Binding a DUF4259 protein with a nanobody

An aspartate in a surface loop stands out at this site on the target, a DUF4259 domain-containing protein from the Terrabacteria group. It offers a negative charge, with leucines and a proline nearby. All structures and binding effects here are model predictions, not experimental findings.

Target: MGAWDIGSFDNDEALDWVFELEKVDDFSILENAFETVIDQKGDSPDATDCSIALCAAEVVASLLDNPASDVPDEVLEWIEDKPEPSTALIKIALKAIKVILDDSELKDLWLETDEYQDWVDNVNTLIENLTEE

Starting nanobody: QVQLVETGGGLVQAGGSLRLSCVASGGTIRIFYSGWFRQAPGKERDFVAGIRWRTGRTYYQDSVKGRFTISRDNAKNTVYLQMNSLKPEDTAVYYCKARIISYDRSRRVEDVWGRGTLVTVSS

Computed backbone of the complex, before any changes:
Amino acid sequence: MGAWDIGSFDNDEALDWVFELEKVDDFSILENAFETVIDQKGDSPDATDCSIALCAAEVVASLLDNPASDVPDEVLEWIEDKPEPSTALIKIALKAIKVILDDSELKDLWLETDEYQDWVDNVNTLIENLTEE
Amino acid sequence: QVQLVETGGGLVQAGGSLRLSCVASGGTIRIFYSGWFRQAPGKERDFVAGIRWRTGRTYYQDSVKGRFTISRDNAKNTVYLQMNSLKPEDTAVYYCKARIISYDRSRRVEDVWGRGTLVTVSS
């Protein structure tokens, strides 16, 4: 990571959401995060909702044994006893990511910085971690 | 530093068997997935078999299905490749790869490669 917080877990919204993740046993919190962004497609999804959806997508990648390099210990503990994610869950995660990259308040915020490409590269790594077998 | 060490390579006649081992060491570690790759002289490194450690799900290159079996021993941080019905075209250097976190150092997830072990299958 450079001097700026590019990773999906490197913000207060992500950490607050991980605390909520710890309270549930099923994948509904992940699905809700993705649906919240997808429901805003074409209306520039809110930056907080996008940050949470990227966080949820990293949890799905962790369930596939492809965690981010900076994955929190809490996520690694949470996934231990969980089943593999369904193909449907992976697809909705990828759909949410596509919405974020296409048009979102979060993309607009990163475009205003000199770290935009680093952020895109991190999101593309997430996409790879969701689709690798 | 985390190290992967392959053992079990050698010279074997066609139709024979070998068992490769790959031991991960270098502190308190957690392994997410492991794979075996091979490189014949003049060829690119090719995927052979993989295993996800949390679930035990396995993957195989079509050319080795039914002949090779990948497995793991969680207690020993070891992955194995049982190679049966070996053919001369299986001759290669076999490499172990794993996605690992080491809690003793950077506490970051990384991909690590072994140095390789040579398998020669004679006709």
């Amino acid at each position: 990571m450079g001097a700026w917080d590019i990773g999906s877990f490197d913000n207060d919204e992500a950490l607050d959401w991980v605390f909520e993740l710890e309270k549930v046993d099923d994948f509904s919190i992940l699905e809700n995060a993705f649906e919240t962004v997808i429901d805003q497609k074409g209306d520039s999804p809110d930056a907080t909702d996008c940050s949470i959806a990227l966080c949820a997508a990293e949890v799905v990648a962790s369930l596939l044994d492809n965690p981010a390099s900076d994955v929190p210990d809490e996520v690694l503990e949470w996934i231990e006893d969980k089943p593999e994610p369904s193909t449907a869950l992976i697809k909705i995660a990828l759909k949410a990511i596509k919405v974020i990259l296409d048009d979102s308040e979060l993309k607009d915020l990163w475009l205003e910085t000199d770290e935009y490409q680093d952020w895109v590269d991190n999101v593309n790594t997430l996409i790879e971690n969701l689709t690798e077998e | 530093q985390v190290q992967l060490v392959e053992t079990g390579g050698g010279l074997v006649q066609a139709g024979g068997s070998l068992r490769l081992s790959c031991v991960a060491s270098g502190g308190t570690i957690r392994i997410f997935y492991s794979g075996w790759f091979r490189q014949a002289p003049g060829k690119e490194r090719d995927f052979v078999a993989g295993i996800r450690w949390r679930t035990g799900r396995t993957y195989y290159q079509d050319s080795v299905k039914g002949r090779f079996t990948i497995s793991r021993d969680n207690a020993k941080n070891t992955v194995y490749l049982q190679m049966n019905s070996l053919k001369p075209e299986d001759t290669a250097v076999y490499y172990c790869k794993a996605r690992i976190i080491s809690y003793d150092r950077s506490r970051r997830v990384e991909d690590v490669w072994g140095r390789g072990t040579l398998v020669t299958v004679s006709s």

Numbering is sequential along each chain, rather than by an antibody scheme. The aspartate is target D65. Binder R54, in CDR2, forms a salt bridge with it, while F32, in CDR1, lies against it and target P67 and L76. Each design is built on the best so far, called the reference.

For the binder carrying F32->Q + R57->E + R107->K, association is predicted to be strongly disfavored relative to the starting reference. The model cannot place it reliably, so we reason from the old contacts. Glutamine gives up F32's nonpolar ring, and E57 probably repels target E84, formerly R57's salt-bridge partner. K107 keeps the charge that paired with target D73.

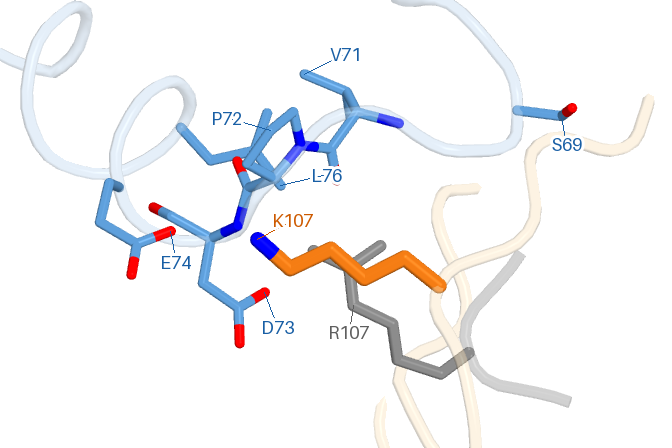
R107->K near target V71 and D73, with the old side chain gray, the new one orange and target residues blue. Here and below, any dashes link polar atoms that lie close in one sampled model; the text goes by what most predictions agree on, which may be fewer bonds.

The F32->E + Y33->R + Y103->K change greatly decreases predicted affinity, leaving no dependable pose. Both tyrosines only graze the target. The likelier problem is E32, an acid beside target D65 and the nonpolar P67 and L76.

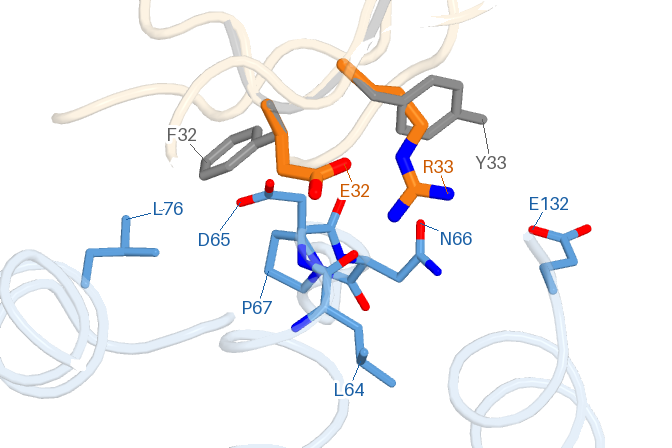
Y33->R and F32->E near target D65, P67 and L76.

The T55->I + Y103->E + V109->D variant is predicted to bind far less tightly than the reference, in an uncertain position. Isoleucine cannot keep T55's hydrogen bond to target E84. In CDR3, aspartate replaces a valine nestled against target P67, A68 and S69, and E103 may be repelled by target D73.

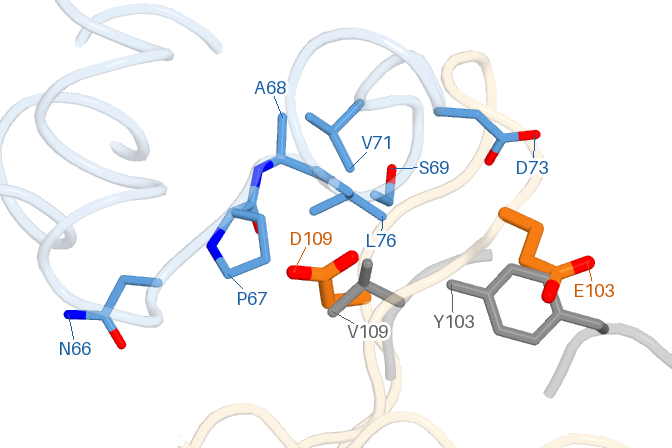
V109->D and Y103->E near target P67, S69 and D73.

With R52->K + R57->Y + Y103->R, modelled association is strongly disfavored and no reliable complex emerges. R52 rests against target L64 and D65, and lysine preserves its charge. Y57 forfeits the salt bridge to target E84, but no mutation can be singled out.

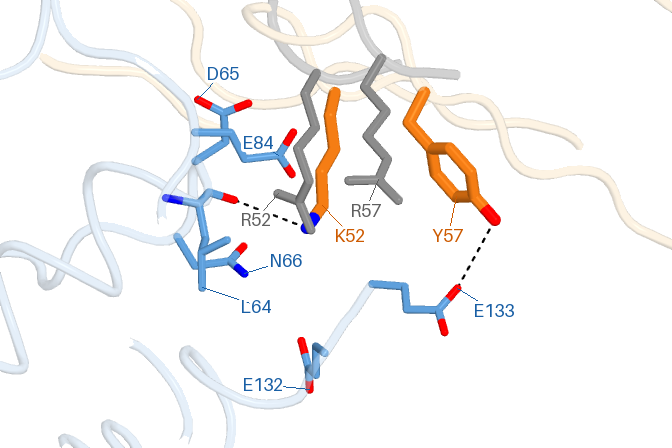
R52->K and R57->Y near target L64, D65 and E84.

R30->F + F32->G + R57->Y sharply lowers predicted affinity, and the pose becomes uncertain. Phenylalanine can replace neither R30's salt bridge to target E80 nor its hydrogen bond to the target L76 backbone. Glycine also removes the ring covering P67 and L76.

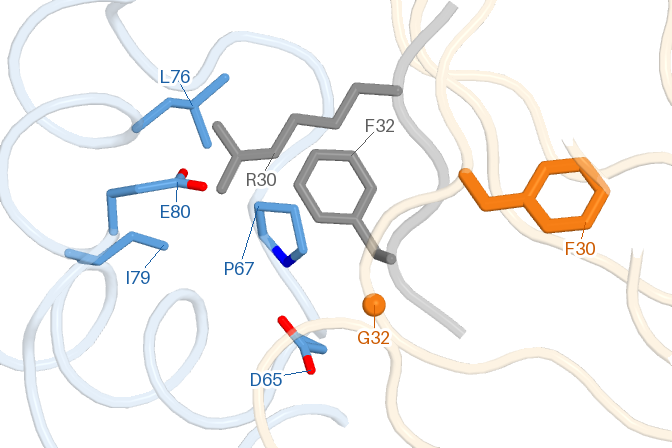
F32->G and R30->F near target P67, L76 and E80.

The R54->E + Y59->F + R107->W variant is expected to bind much less tightly, and cannot be placed with confidence. Besides pairing with target D65, R54 hydrogen-bonds to the backbone of target L63, I79 and K82. Arginine is a good donor to backbone carbonyls, whereas glutamate donates nothing and brings the opposite charge. W107 also gives up the salt bridge to target D73.

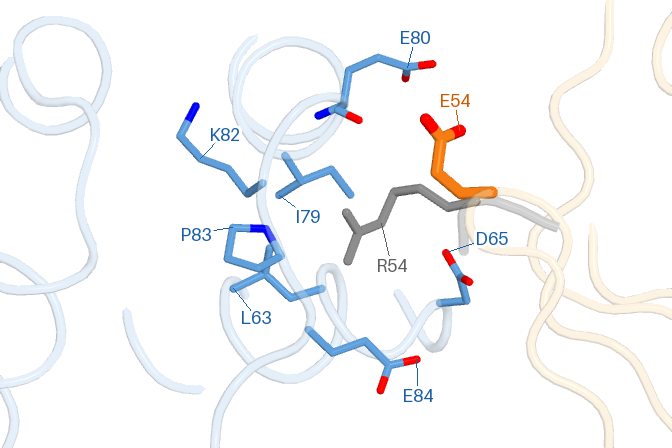
R54->E near target L63, D65, I79 and K82.

For T55->F + I101->V + S102->D, predicted association is favored over the reference. F55 trades a hydrogen bond to target E84 for contact with both P83 and E84, and aromatic rings sit well against proline. Binder W53 gains a backbone hydrogen bond to target D65. V101 only brushes target L76 and D102 has no steady partner, so F55 is the plausible, unproven contributor. This design becomes the reference.

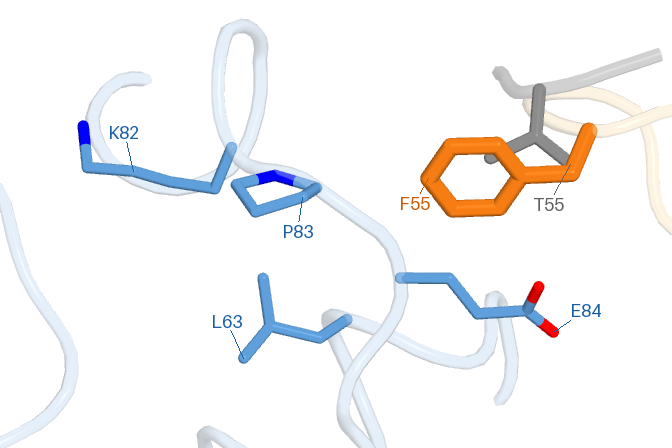
T55->F near target P83 and E84.

The R52->K + R57->K + R99->Y change increases predicted affinity. R99 has only slight contact in the reference, whereas Y99 lies against target P67 and hydrogen-bonds to the backbone of P67 and S69. K52 exchanges hydrogen bonds to the backbone of target L64 and E132 for one to N66. K57 loses the E84 salt bridge, so that bridge appears dispensable. All three mutations are carried forward.

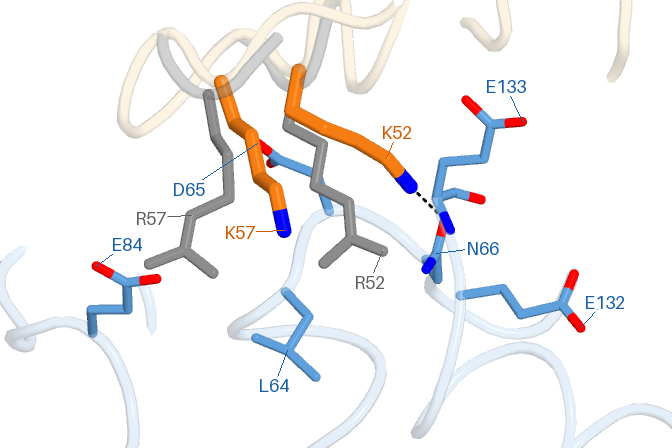
R52->K and R57->K near target D65, N66 and E84.

The F32->W + F55->Y + Y59->G variant is predicted to bind far less tightly than the new reference, with no trustworthy pose. Tryptophan may be too large for F32's place, Y55 adds a hydroxyl near target P83, and glycine removes the ring touching target E133.

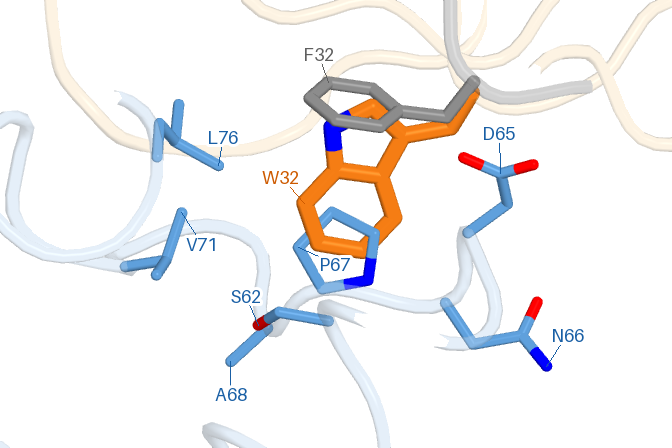
F32->W near target D65, P67 and L76.

With K52->N + Y59->W + Y99->S, computed association is strongly disfavored and the placement is unreliable. N52 removes a positive charge beside target D65, and serine is probably too short to reproduce Y99's contacts with target P67 and S69.

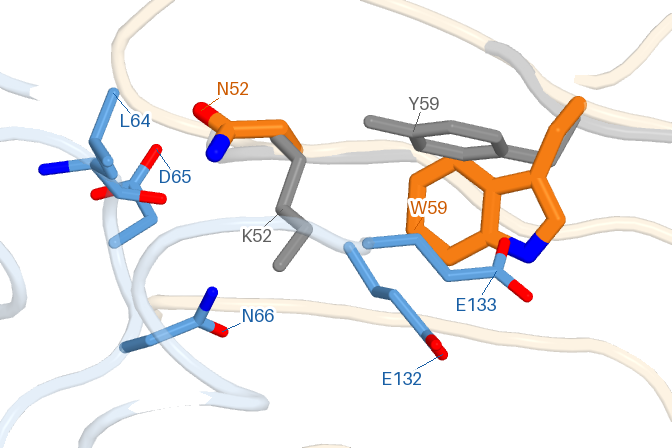
K52->N and Y59->W near target D65, N66 and E133.

F55->R + Y99->K greatly decreases predicted affinity. Salt bridges form from R55 to target E84 and from R54 to target D65, but contact with target P83 disappears. K99 still touches target P67 without tyrosine's hydrogen bonds, and W53 loses its bond to D65. Even on an acidic surface, added positive charge apparently cannot make up for these losses.

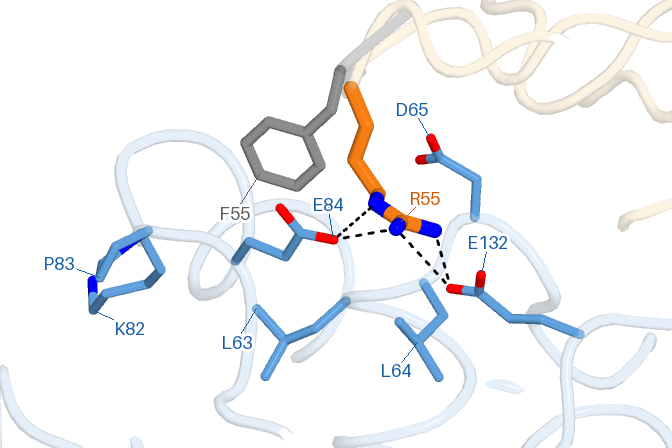
F55->R near target L64, P83 and E84.

The F32->M + V101->L + Y103->F variant is expected to bind much less tightly, and its pose is unresolved. All three positions lie near target L76 and remain hydrophobic. Shape may matter as much as greasiness here, though the contacts do not settle it.

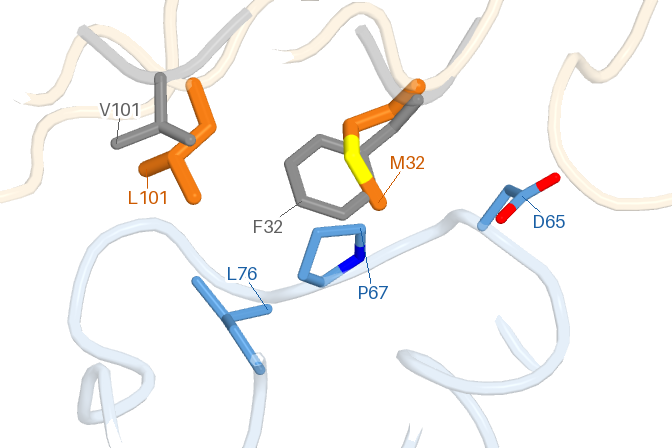
F32->M and V101->L near target D65, P67 and L76.

For Y33->N + R105->G, predicted association is favored over the reference. Y33 only skims the target loop, while the compact amide of N33 hydrogen-bonds to target N66 and the backbone of D65. Binder V109 gains a backbone hydrogen bond to target S69, and Y59 now meets target E132. Position 105 has no steady contact before or after, although glycine could alter CDR3's flexibility. Both mutations enter the reference.

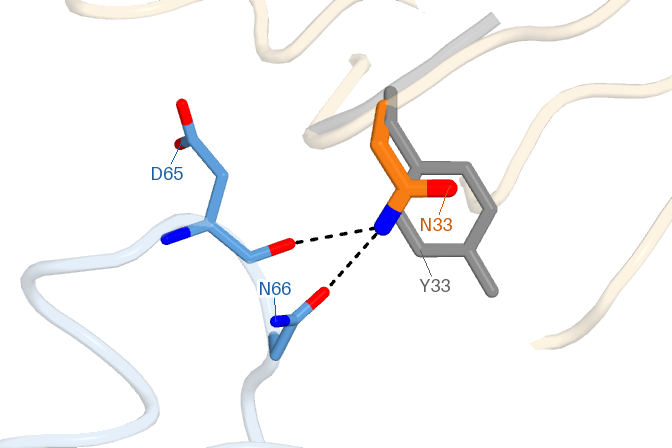
Y33->N near target D65 and N66.

The F32->W + K52->T + Y59->F change sharply reduces predicted affinity and leaves the pose in doubt. Tryptophan may again crowd target P67 and L76, while threonine lacks the charge and reach that K52 brings to target D65 and N66.

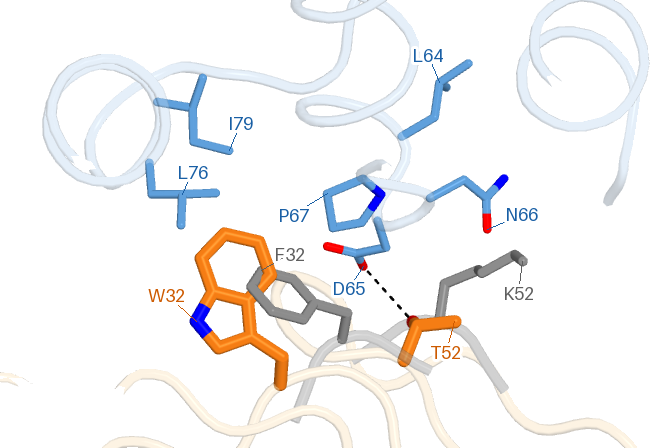
F32->W and K52->T near target D65, N66, P67 and L76.

The R54->Y + K57->L + R108->F variant is predicted to bind far less tightly, without a reliable placement. Tyrosine is unlikely to reproduce R54's bonds to the target backbone. L57 cannot keep the salt bridge that K57 now makes with target E132, nor F108 the hydrogen bond to target S69.

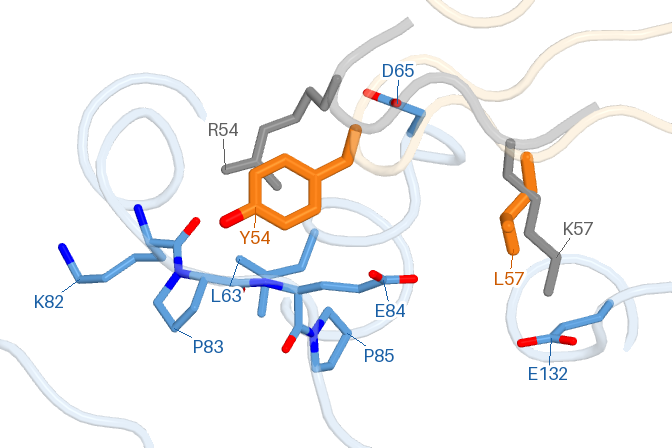
R54->Y and K57->L near target L63, D65, K82 and E132.

With W53->Y + K57->V + Y103->V, modelled association is strongly disfavored and no dependable pose is found. Losing the salt bridge to target E132 may contribute. W53 meets target D65 through its backbone and Y103 makes little contact, so the contacts say little about those mutations.

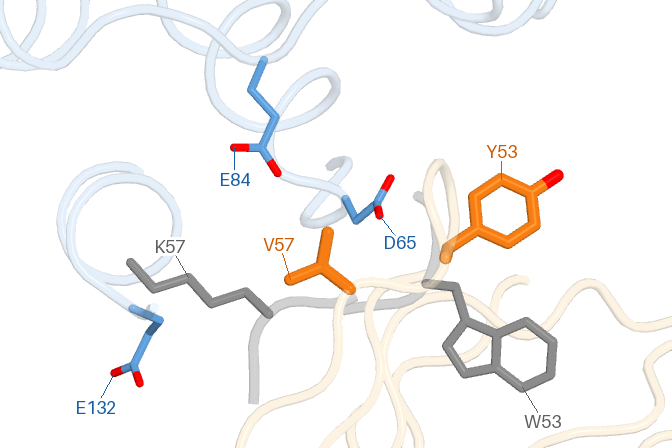
W53->Y and K57->V near target D65, E84 and E132.

F32->Y + R54->H + R107->V greatly lowers predicted affinity, with an uncertain pose. Y32 adds a hydroxyl to a largely nonpolar contact. Histidine is shorter than R54 and usually neutral, and V107 cannot pair with target D73.

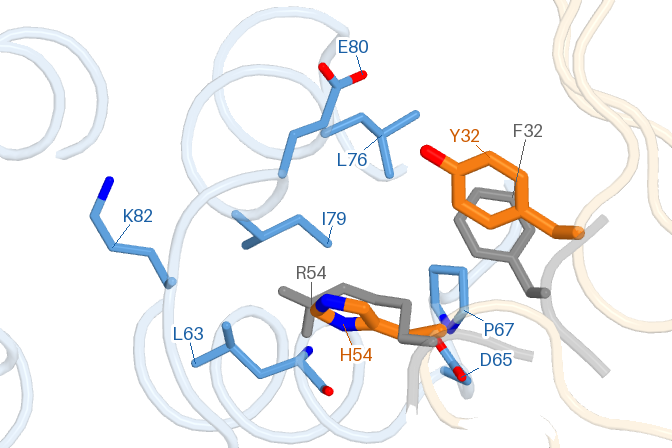
R54->H and F32->Y near target L63, D65, P67 and L76.

The best design carries Y33->N + R52->K + T55->F + R57->K + R99->Y + I101->V + S102->D + R105->G. It is predicted to bind far better than the start, with a confidently modelled interface.

Final nanobody: QVQLVETGGGLVQAGGSLRLSCVASGGTIRIFNSGWFRQAPGKERDFVAGIKWRFGKTYYQDSVKGRFTISRDNAKNTVYLQMNSLKPEDTAVYYCKAYIVDYDGSRRVEDVWGRGTLVTVSS

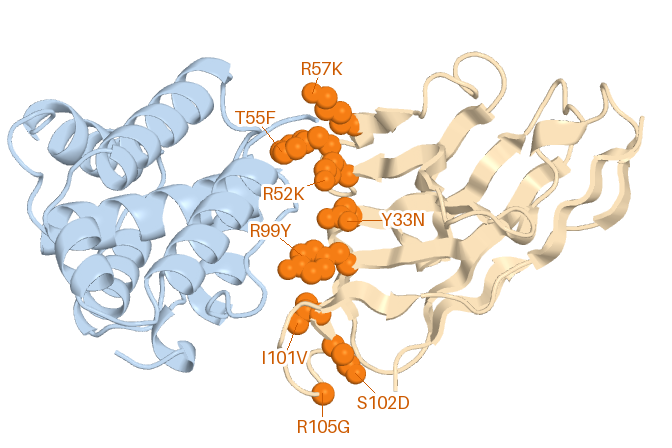
The whole final complex, with the target pale blue, the binder pale orange and side chains that differ from the start as orange spheres.

The predictions favor a binder that wraps the target loop from D65 to S69, although no mutation is tested alone. Rings suit the prolines: binder F32 and Y99 against target P67, and F55 against P83. Binder N33 and K52 supply hydrogen bonds to target N66, R54 reaches the backbone of target L63, I79 and K82, and the nonpolar V109 lies along P67 and S69. Around the edge, positive residues at binder positions 30, 57 and 107 meet target E80, E132 and D73.

The predictions argue against replacing F32 or R54, even with similar residues, against placing acids beside the target's acids, and against trading F55 and Y99 for extra positive charge.